# Fitting an antibody to a SnoaL-like protein

How does a binder cover greasy side chains when charged ones lie right beside them? Burying nonpolar surface generally helps, but burying a charge without a partner is costly. That is the problem posed by this mostly helical site, edged by strands, on a SnoaL-like domain-containing protein from Actinomycetota.

Target sequence, possibly one domain of the protein: MRTDNAVPARDARSADSRFSPTPFPLGELSEAFEVFEATVAQIAAEAHSDRAAGPAAWARFADLFTPDADYIEHALGTMHGREEIRPWIVKTMTRFPGDHMVAFPNLWTVFDAPTGRVIFEVDNPMCDPGDGSVITATNISIVTYAGDGLWQCEEDVYNPMEFGAAAMRWCDRARELGTLDDDAAQWASTFGRAFRG

Starting antibody Fv: VH: EVQLVESGGGLVQPGGSLRLSCAASGFTLFVYDIHWVRQAPGKGLEWVAYILPFMRLKSYADSVKGRFTISADTSKNTAYLQMNSLRAEDTAVYYCARDSPYSDDYLEYWGQGTLVTVSS VL: DIQMTQSPSSLSASVGDRVTITCRASQSIGNYLAWYQQKPGKAPKLLIYSASSLQSGVPSRFSGSRSGTDFTLTISSLQPEDFATYYCQQDIRYTLRATFGQGTKVEIK

Folding the sequences together gives this model.
């Protein structure tokens, strides 16, 4: 049972969109999610094959969302609206460790048609540091459909320490192999220190 | 529409402190790289520092590391440069600048600058 | 640290001349280089990003190119408003420092 208090209603930009669900037919939801998945896979492939194309490719990810959509990233904050999501996703995915994540395969998916949500676990494998190993971390994503091929919310749920530790393990292995690039080295020596251990 | 306005420059003695402000309008500062770049009289451009607020990332030029601190107040859509232990060679016009969401290899918008003079 | 060596430090040219300015990076930086124009008393203005892409509103006589770690800004036919100082700048990563070249002053002959 949800306990609603008698306080004033939150405005759309301060609301957790998980509390404003809209049902959709399962067939429509699953088709929309297939397009979402295909779009992310296309963007990732473009960014991986041509690093200079990464910013423009990831900028298109924001076009999957409604103009007023929320993106809830628990370690980095909530982006309010497509035009906050766009610079945020570009910088996140074109800088270490995001630019060393080579694919985002779904491990399992649950459709919740009554609330128009898709819940899925995403793997985030990092590129080969030089020995064939796969260093990875997973997250759970919740996307909320708005109709017409657009999404009104994404929430990413994960342990930020696990992601930081994976990125640091990648840096340590690359250093041992002599493959550590300058961006990763600087991340490891500064921001990455918090994930040591 | 996009504007950056620097303020807080002035005359200060060596060893003193000063805080510069970069007020942003027409965009949400939280999700952009904000840079400080300085130019000593008659000299070239020297990068000083940047901040990317949502990632809590900061970086400084060696010439200012340990003496300058960059910060942002997202509720005021404003970035700051706290300058401590000022030296004569810190005398410059200080610009703030913002990058682009499509590339982080250029500074798309610049303010008009604020003059800092460090002299005894 | 990445060093940007810009040349020449100054040059004299006449209206209509083709002008070439170069920057060399001390290590590979891909296409992550920008060119700026600065007139006295004004903030710098972006001309070229990503080594060769022309910023909106910049005349087509400006172009940029890359060969390895060597980057070139070309003005195909110099105009009176092009007398200024030009700077190259290498890209900024969230853990890397940005670097400007020392500048090239283009003066009227």
């Amino acid at each position: 049972m949800r306990t609603d208090n008698a306080v004033p209603a939150r405005d759309a930009r301060s609301a957790d969109s998980r509390f404003s669900p809209t049902p959709f037919p399962l067939g429509e939801l699953s088709e929309a999610f297939e397009v979402f998945e295909a779009t992310v896979a296309q963007i990732a492939a473009e960014a991986h094959s041509d690093r200079a194309a990464g910013p423009a490719a990831w900028a298109r990810f924001a076009d999957l969302f409604t103009p007023d959509a929320d993106y809830i990233e628990h370690a980095l904050g909530t982006m309010h609206g497509r035009e906050e999501i766009r610079p945020w996703i570009v910088k996140t995915m074109t800088r270490f460790p995001g630019d060393h994540m080579v694919a985002f395969p779904n491990l399992w998916t649950v459709f919740d048609a009554p609330t128009g949500r898709v819940i899925f676990e995403v793997d985030n494998p990092m590129c080969d540091p030089g020995d064939g190993s796969v260093i990875t971390a997973t997250n759970i994503s919740i996307v909320t459909y708005a109709g017409d091929g657009l999404w009104q919310c994404e929430e990413d749920v994960y342990n930020p320490m696990e992601f930081g530790a994976a990125a640091m393990r990648w840096c340590d292995r690359a250093r041992e192999l002599g493959t550590l690039d300058d961006d990763a080295a600087q991340w490891a020596s500064t921001f990455g220190r918090a994930f040591r251990g | 529409e996009v504007q950056l306005v620097e303020s807080g420059g002035g005359l200060v003695q060596p060893g003193g402190s000063l805080r510069l402000s970069c007020a942003a309008s027409g965009f949400t500062l939280f999700v952009y790289d904000i840079h400080w770049v300085r130019q000593a009289p008659g000299k070239g451009l020297e990068w000083v520092a940047y901040i990317l607020p949502f990632m809590r990332l900061k970086s400084y030029a060696d010439s200012v590391k340990g003496r300058f601190t960059i910060s942002a107040d997202t509720s005021k859509n404003t970035a700051y440069l706290q300058m401590n232990s000022l030296r004569a060679e810190d005398t410059a016009v200080y610009y703030c600048a913002r990058d682009s969401p499509y590339s982080d290899d250029y500074l798309e918008y610049w303010g008009q600058g604020t003059l800092v003079t460090v002299s005894s | 640290d990445i060093q940007m060596t810009q040349s020449p430090s100054s040059l004299s040219a006449s209206v209509g001349d083709r002008v070439t300015i170069t920057c060399r990076a001390s290590q590979s930086i891909g296409n992550y280089l920008a060119w700026y124009q600065q007139k006295p008393g004004k903030a710098p203005k972006l001309l070229i990003y990503s080594a060769s892409s022309l910023q909106s509103g910049v005349p087509s006589r400006f172009s940029g190119s890359r060969s390895g770690t060597d980057f070139t800004l070309t003005i195909s036919s110099l105009q009176p408003e092009d007398f200024a100082t030009y700077y190259c700048q290498q890209d900024i990563r969230y853990t890397l420092r940005a670097t400007f070249g020392q500048g090239t002053k283009v003066e009227i002959k």

Residues are numbered sequentially along the heavy chain (HC) and light chain (LC). The parent sequence is the best design so far. All structures and binding changes come from a computer model's assessment of predicted interfaces, and none is measured.

## Trial 1

Q: HC Y102 packs against target A59 and R86, while LC T95 grazes target D183 and Q186. What does HC Y102E/LC T95S do?

A: The pair is computed to be unfavorable. LC S95 settles against target Q186, but HC E102 holds no steady contact. Losing the ring's packing may be the cost.

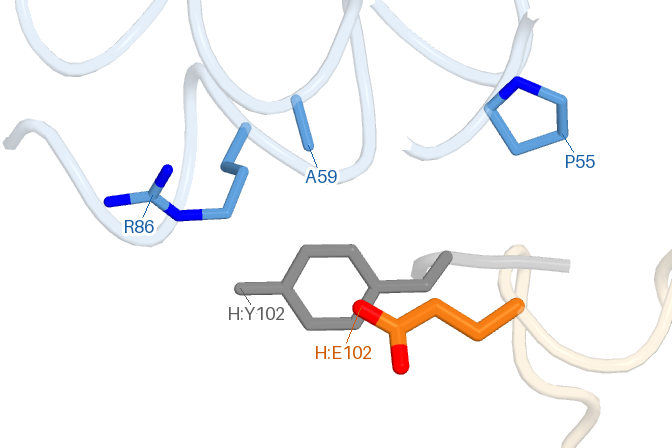
HC Y102E near target P55, A59 and R86, with the old side chain gray, the new one orange and target residues blue. Each close-up shows one of several predicted models, with close polar atoms joined by dashes; some don't hold up in repeat predictions, and the text doesn't count them.

## Trial 2

Q: HC V31 rests on target M79, P87 and W88, and HC Y32 on P87. How does HC V31A/Y32H fare?

A: It is predicted to be severely damaging, and the model cannot place the antibody confidently. Both mutations remove nonpolar surface, a plausible cause, but neither is isolated.

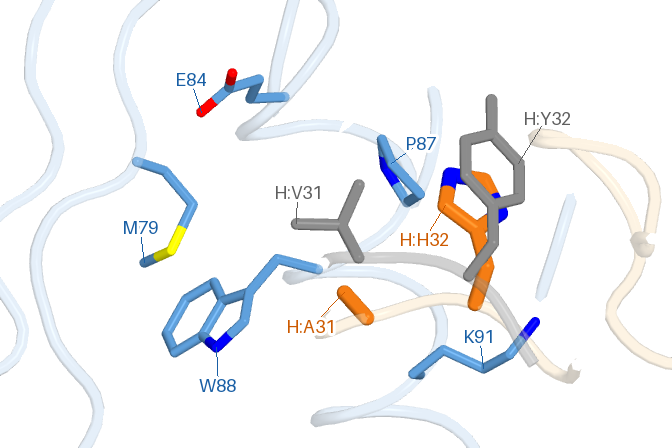
HC V31A/Y32H near target M79, E84, P87, W88 and K91.

## Trial 3

Q: HC S100 brushes target K91, and LC L96 lies against target Q186. What comes of adding bulk with HC S100I/LC L96F?

A: A weaker binder is expected. No reliable pose emerges, so contacts cannot explain the result.

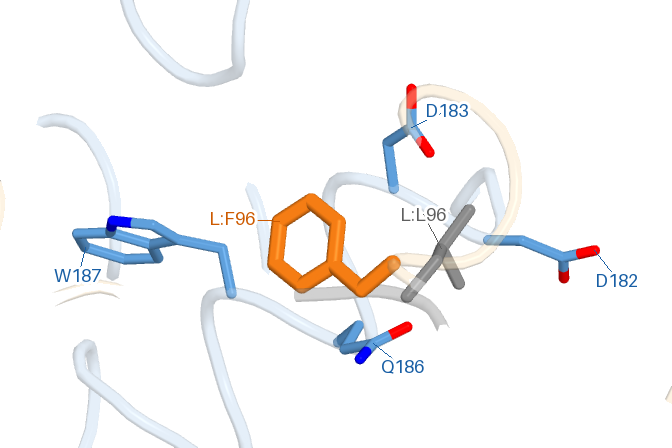
LC L96F near target D182, D183, Q186 and W187.

## Trial 4

Q: HC V31 covers target M79, P87 and W88, while HC R56 hydrogen-bonds to the backbone of target A75. What about HC V31L/R56G?

A: The pair is computed to be favorable and joins the parent sequence. HC L31 packs against target E84, P87 and W88, HC G56 grazes target F191, and HC M55 gains contact with target K91 and R95. Leucine's reach or glycine's flexibility could be responsible.

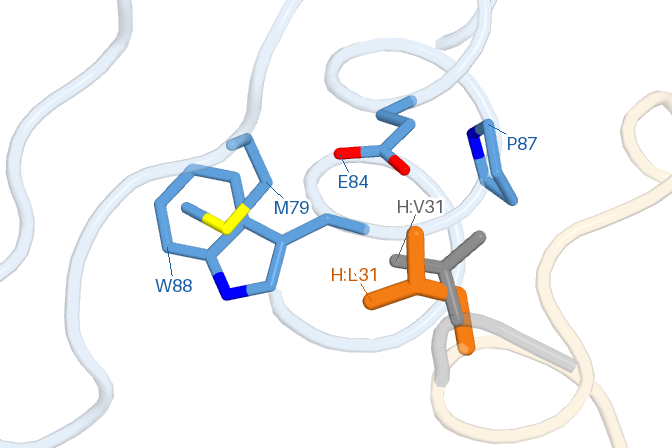
HC V31L near target M79, E84, P87 and W88.

## Trial 5

Q: HC D33 forms salt bridges with target K91 and R95. HC Y102 packs against target A59 and R86 and shares a backbone hydrogen bond with target A56. What follows from HC D33T/Y102D?

A: The prediction is that this is damaging. Both new residues only skim the target, though HC L52 gains packing against target R95. Lost charge pairing and lost ring contact may each contribute.

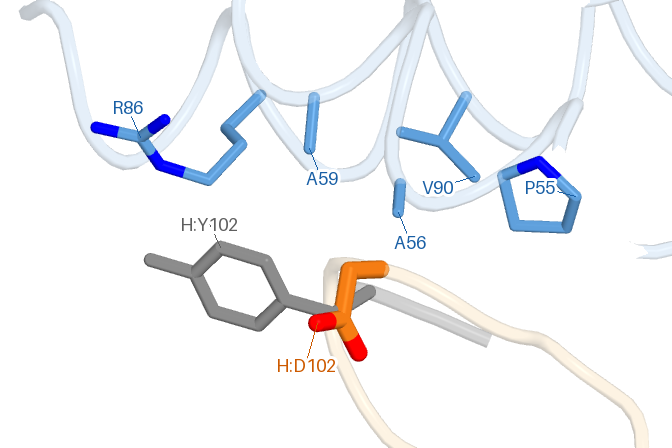
HC Y102D near target P55, A56, A59, R86 and V90.

## Trial 6

Q: HC M55 lies against target K91 and R95. What happens with the similarly sized HC M55Q?

A: Expect a much weaker binder. HC Q55 merely brushes target F191, and HC L31 trades target W88 for M79. Methionine probably suits the hydrocarbon stems of lysine and arginine better than a polar amide does.

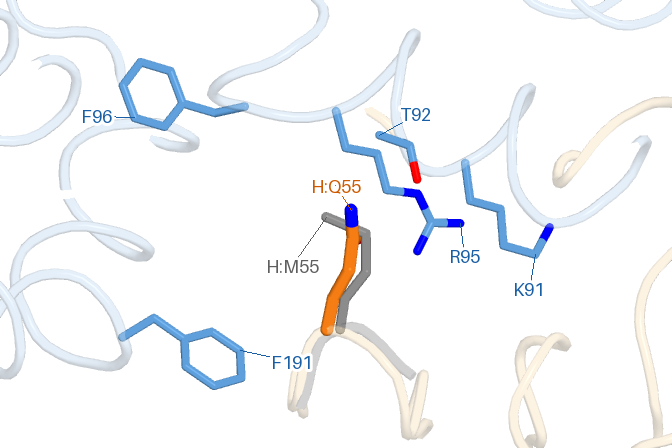
HC M55Q near target K91, T92, R95, F96 and F191.

## Trial 7

Q: HC L52 packs against target K91, and LC Y32 lightly touches target R51 and A52. What is the effect of HC L52P/LC Y32G?

A: It is computed to be highly unfavorable, with no dependable pose. Proline may distort its loop, and glycine removes a whole ring; either could matter.

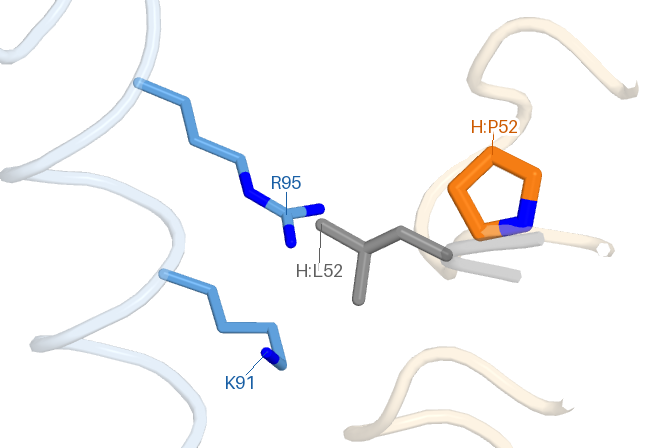
HC L52P near target K91 and R95.

## Trial 8

Q: HC T28 hydrogen-bonds to target E84. Where does HC T28N leave us?

A: It is predicted to be advantageous and is carried forward. HC N28 makes a hydrogen bond to the same glutamate, so the contacts do not explain the gain.

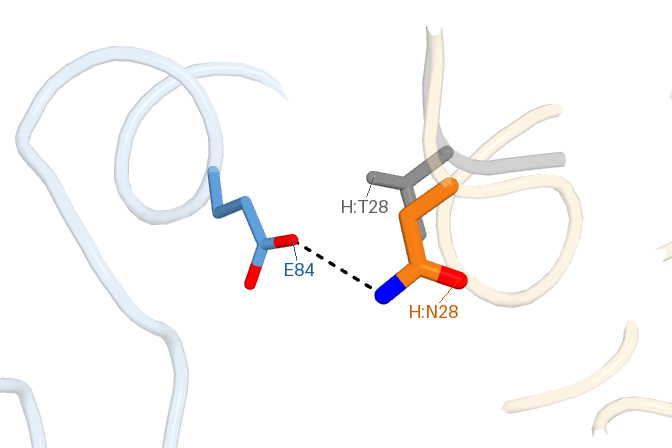
HC T28N beside target E84.

## Trial 9

Q: HC Y102 still leans on target A59 and R86. What does HC Y102E do alone?

A: The variant is expected to be a weaker binder. HC E102 only grazes target P55, A56, A59 and R86, forming no salt bridge. The ring's broad surface appears more useful here than a negative charge.

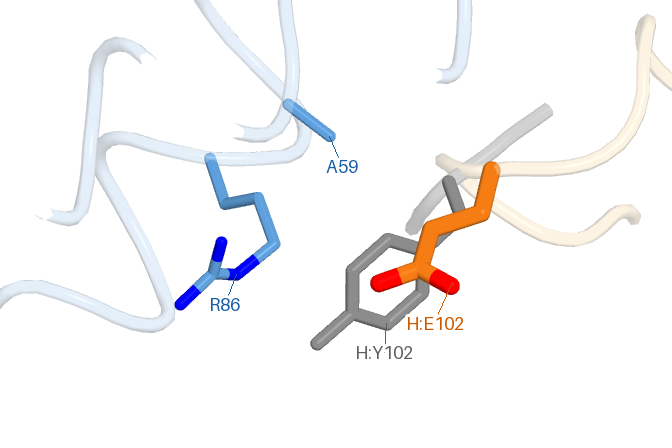
HC Y102E near target A59 and R86.

## Trial 10

Q: HC F54 contacts target L76, W88 and K91. LC Y32 packs against target A52 and hydrogen-bonds to its backbone. How about HC F54I/LC Y32F?

A: Together they are predicted to be very damaging. HC I54 keeps only target W88, and LC F32 has no stable contact. The former's shorter reach and the latter's missing hydroxyl are both plausible causes.

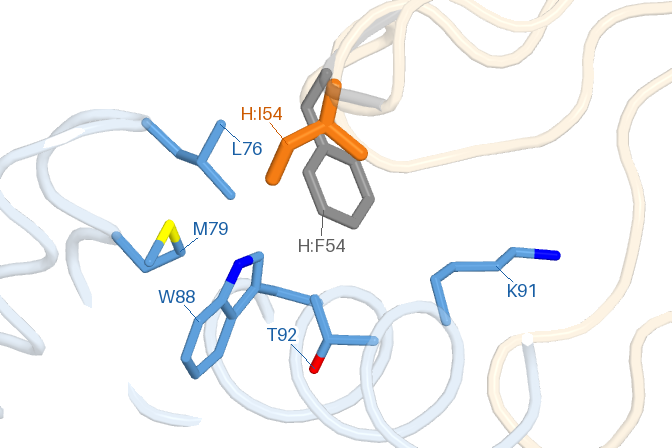
HC F54I near target L76, M79, W88, K91 and T92.

## Trial 11

Q: HC D99 forms a salt bridge with target K91. LC R93 hydrogen-bonds to the backbone of target T94, close to the like charges of target R51 and R95. What does HC D99K/LC R93K bring?

A: The computed effect is strongly unfavorable, and the pose is uncertain. Replacing a salt bridge with two facing lysines is a likely reason, though the LC mutation may contribute.

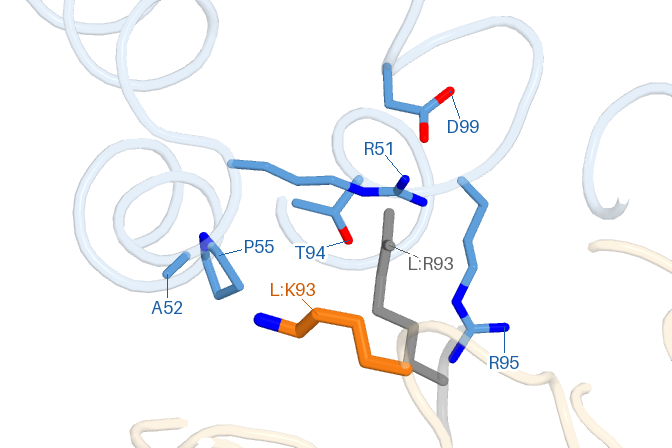
LC R93K, laid onto the parent's pose, near target R51, A52, P55, T94, R95 and D99.

## Trial 12

Q: HC N28 hydrogen-bonds to target E84, and LC R93 to the backbone of target T94, near R51 and R95. How does HC N28D/LC R93G compare?

A: A far weaker binder is expected. HC D28 pairs with target R10, which HC F30 also contacts, but sits near the negative target E84. LC G93 makes only glancing contacts, and HC M55 loses target K91. Repulsion and the lost hydrogen bonds may outweigh the new bridge.

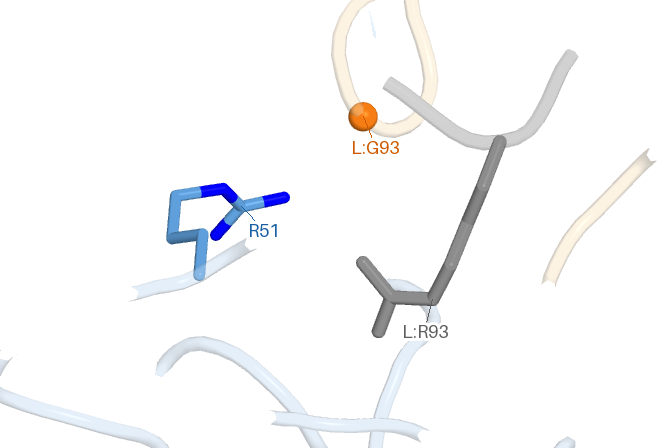
LC R93G near target R51, with the old binder laid onto the new pose.

## Trial 13

Q: HC L31 now spans target M79, E84, P87 and W88. What does the reversion HC L31V do?

A: It is computed to be unfavorable. Valine retains only target P87 and W88, while HC M55 loses its packing on target K91 and LC Y32 on target A52. This isolates a preference for leucine, probably for its reach.

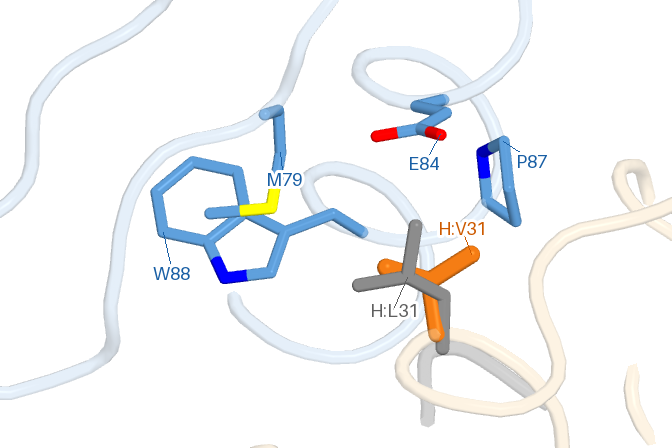
HC L31V near target M79, E84, P87 and W88.

## Trial 14

Q: With HC L31 on that same patch, what about HC L31H?

A: Histidine is predicted to be severely damaging, leaving no trustworthy pose. A rigid, polar ring presumably fits this largely nonpolar surface poorly.

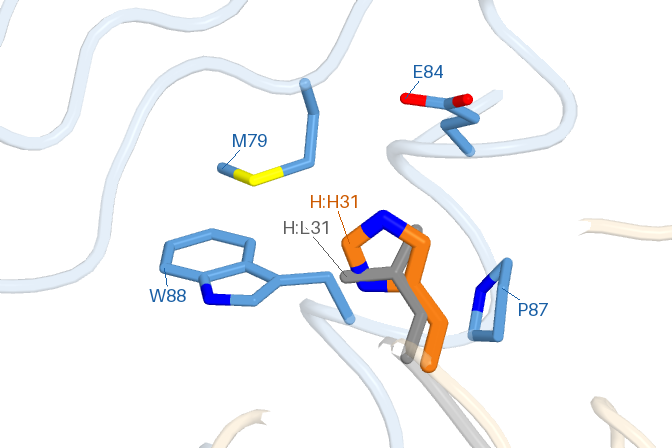
HC L31H near target M79, E84, P87 and W88.

## Trial 15

Q: HC L31 covers that patch, and HC Y102 contacts target A59 and R86. What results from HC L31D/Y102F?

A: The pair is computed to be very unfavorable, and its placement is unclear. Aspartate amid nonpolar residues and beside target E84 is a likely culprit, but the tyrosine's lost hydroxyl cannot be excluded.

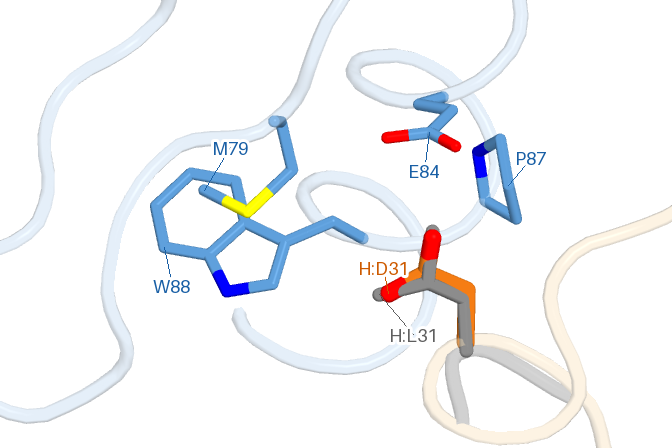
HC L31D, laid onto the parent's pose, near target M79, E84, P87 and W88.

## Trial 16

Q: HC F30 grazes target L76, and HC D104 forms a salt bridge with target R95. What does HC F30R/D104V do?

A: The result is expected to be a stronger binder and becomes the parent sequence. HC R30 hydrogen-bonds to the backbone of target L76 and T78, HC V104 packs against target K91, and HC F54 gains target T92. These contacts seem to outweigh the lost bridge, though neither mutation can be credited alone.

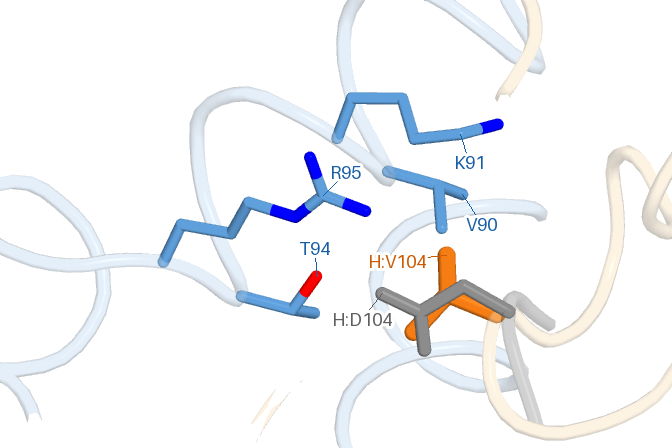
HC D104V near target V90, K91, T94 and R95.

## Trial 17

Q: HC L52 packs against target K91, and HC D99 pairs with its charge. What follows from HC L52V/D99T?

A: The change is predicted to be highly damaging. HC V52 only brushes target R95. HC T99 hydrogen-bonds to target K91, and HC D33 takes up a salt bridge to it, but HC L31, F54 and M55 each lose a contact. Looser packing may outweigh that compensation.

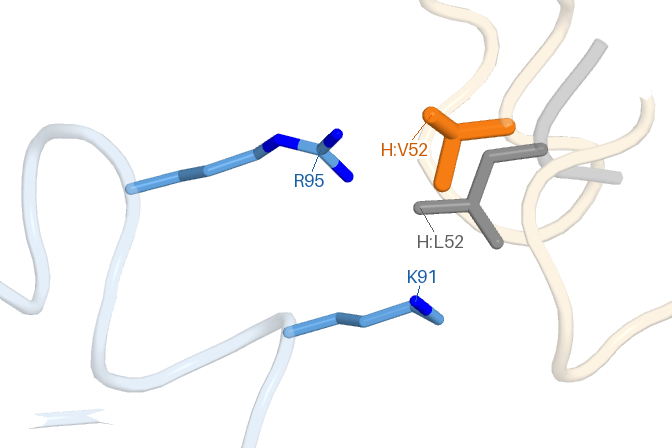
HC L52V near target K91 and R95.

## What this target wants

The best design carries HC T28N/F30R/V31L/R56G/D104V with an unchanged LC. It is expected to be a far stronger binder than the start, and its interface is confidently predicted.

Final sequence: VH: EVQLVESGGGLVQPGGSLRLSCAASGFNLRLYDIHWVRQAPGKGLEWVAYILPFMGLKSYADSVKGRFTISADTSKNTAYLQMNSLRAEDTAVYYCARDSPYSVDYLEYWGQGTLVTVSS VL: DIQMTQSPSSLSASVGDRVTITCRASQSIGNYLAWYQQKPGKAPKLLIYSASSLQSGVPSRFSGSRSGTDFTLTISSLQPEDFATYYCQQDIRYTLRATFGQGTKVEIK

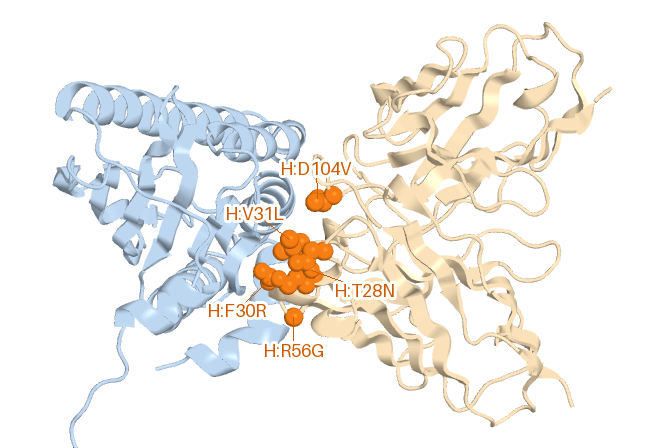
The whole final complex, with the target pale blue, the binder pale orange and side chains that differ from the start as orange spheres.

The predictions favor nonpolar cover with well-placed polar partners. The clearest preferences, from single mutations, are leucine at HC 31 over target M79, P87 and W88, methionine at HC 55 against target K91, tyrosine at HC 102 against target A59 and R86, and asparagine at HC 28 beside target E84.

Paired mutations give less certain support to HC L52, F54 and V104 around the stem of target K91, and to aspartates at HC 99 and 33 opposite target K91 and R95. The same caution applies to HC R30 at the target's strand backbone and LC Y32 at target A52.

The predictions argue against shrinking or adding polarity to the side chains at HC 31 and 55, and against replacing the HC 102 ring with an acid. More tentatively, they disfavor negative charge near target E84 and positive charge facing target K91.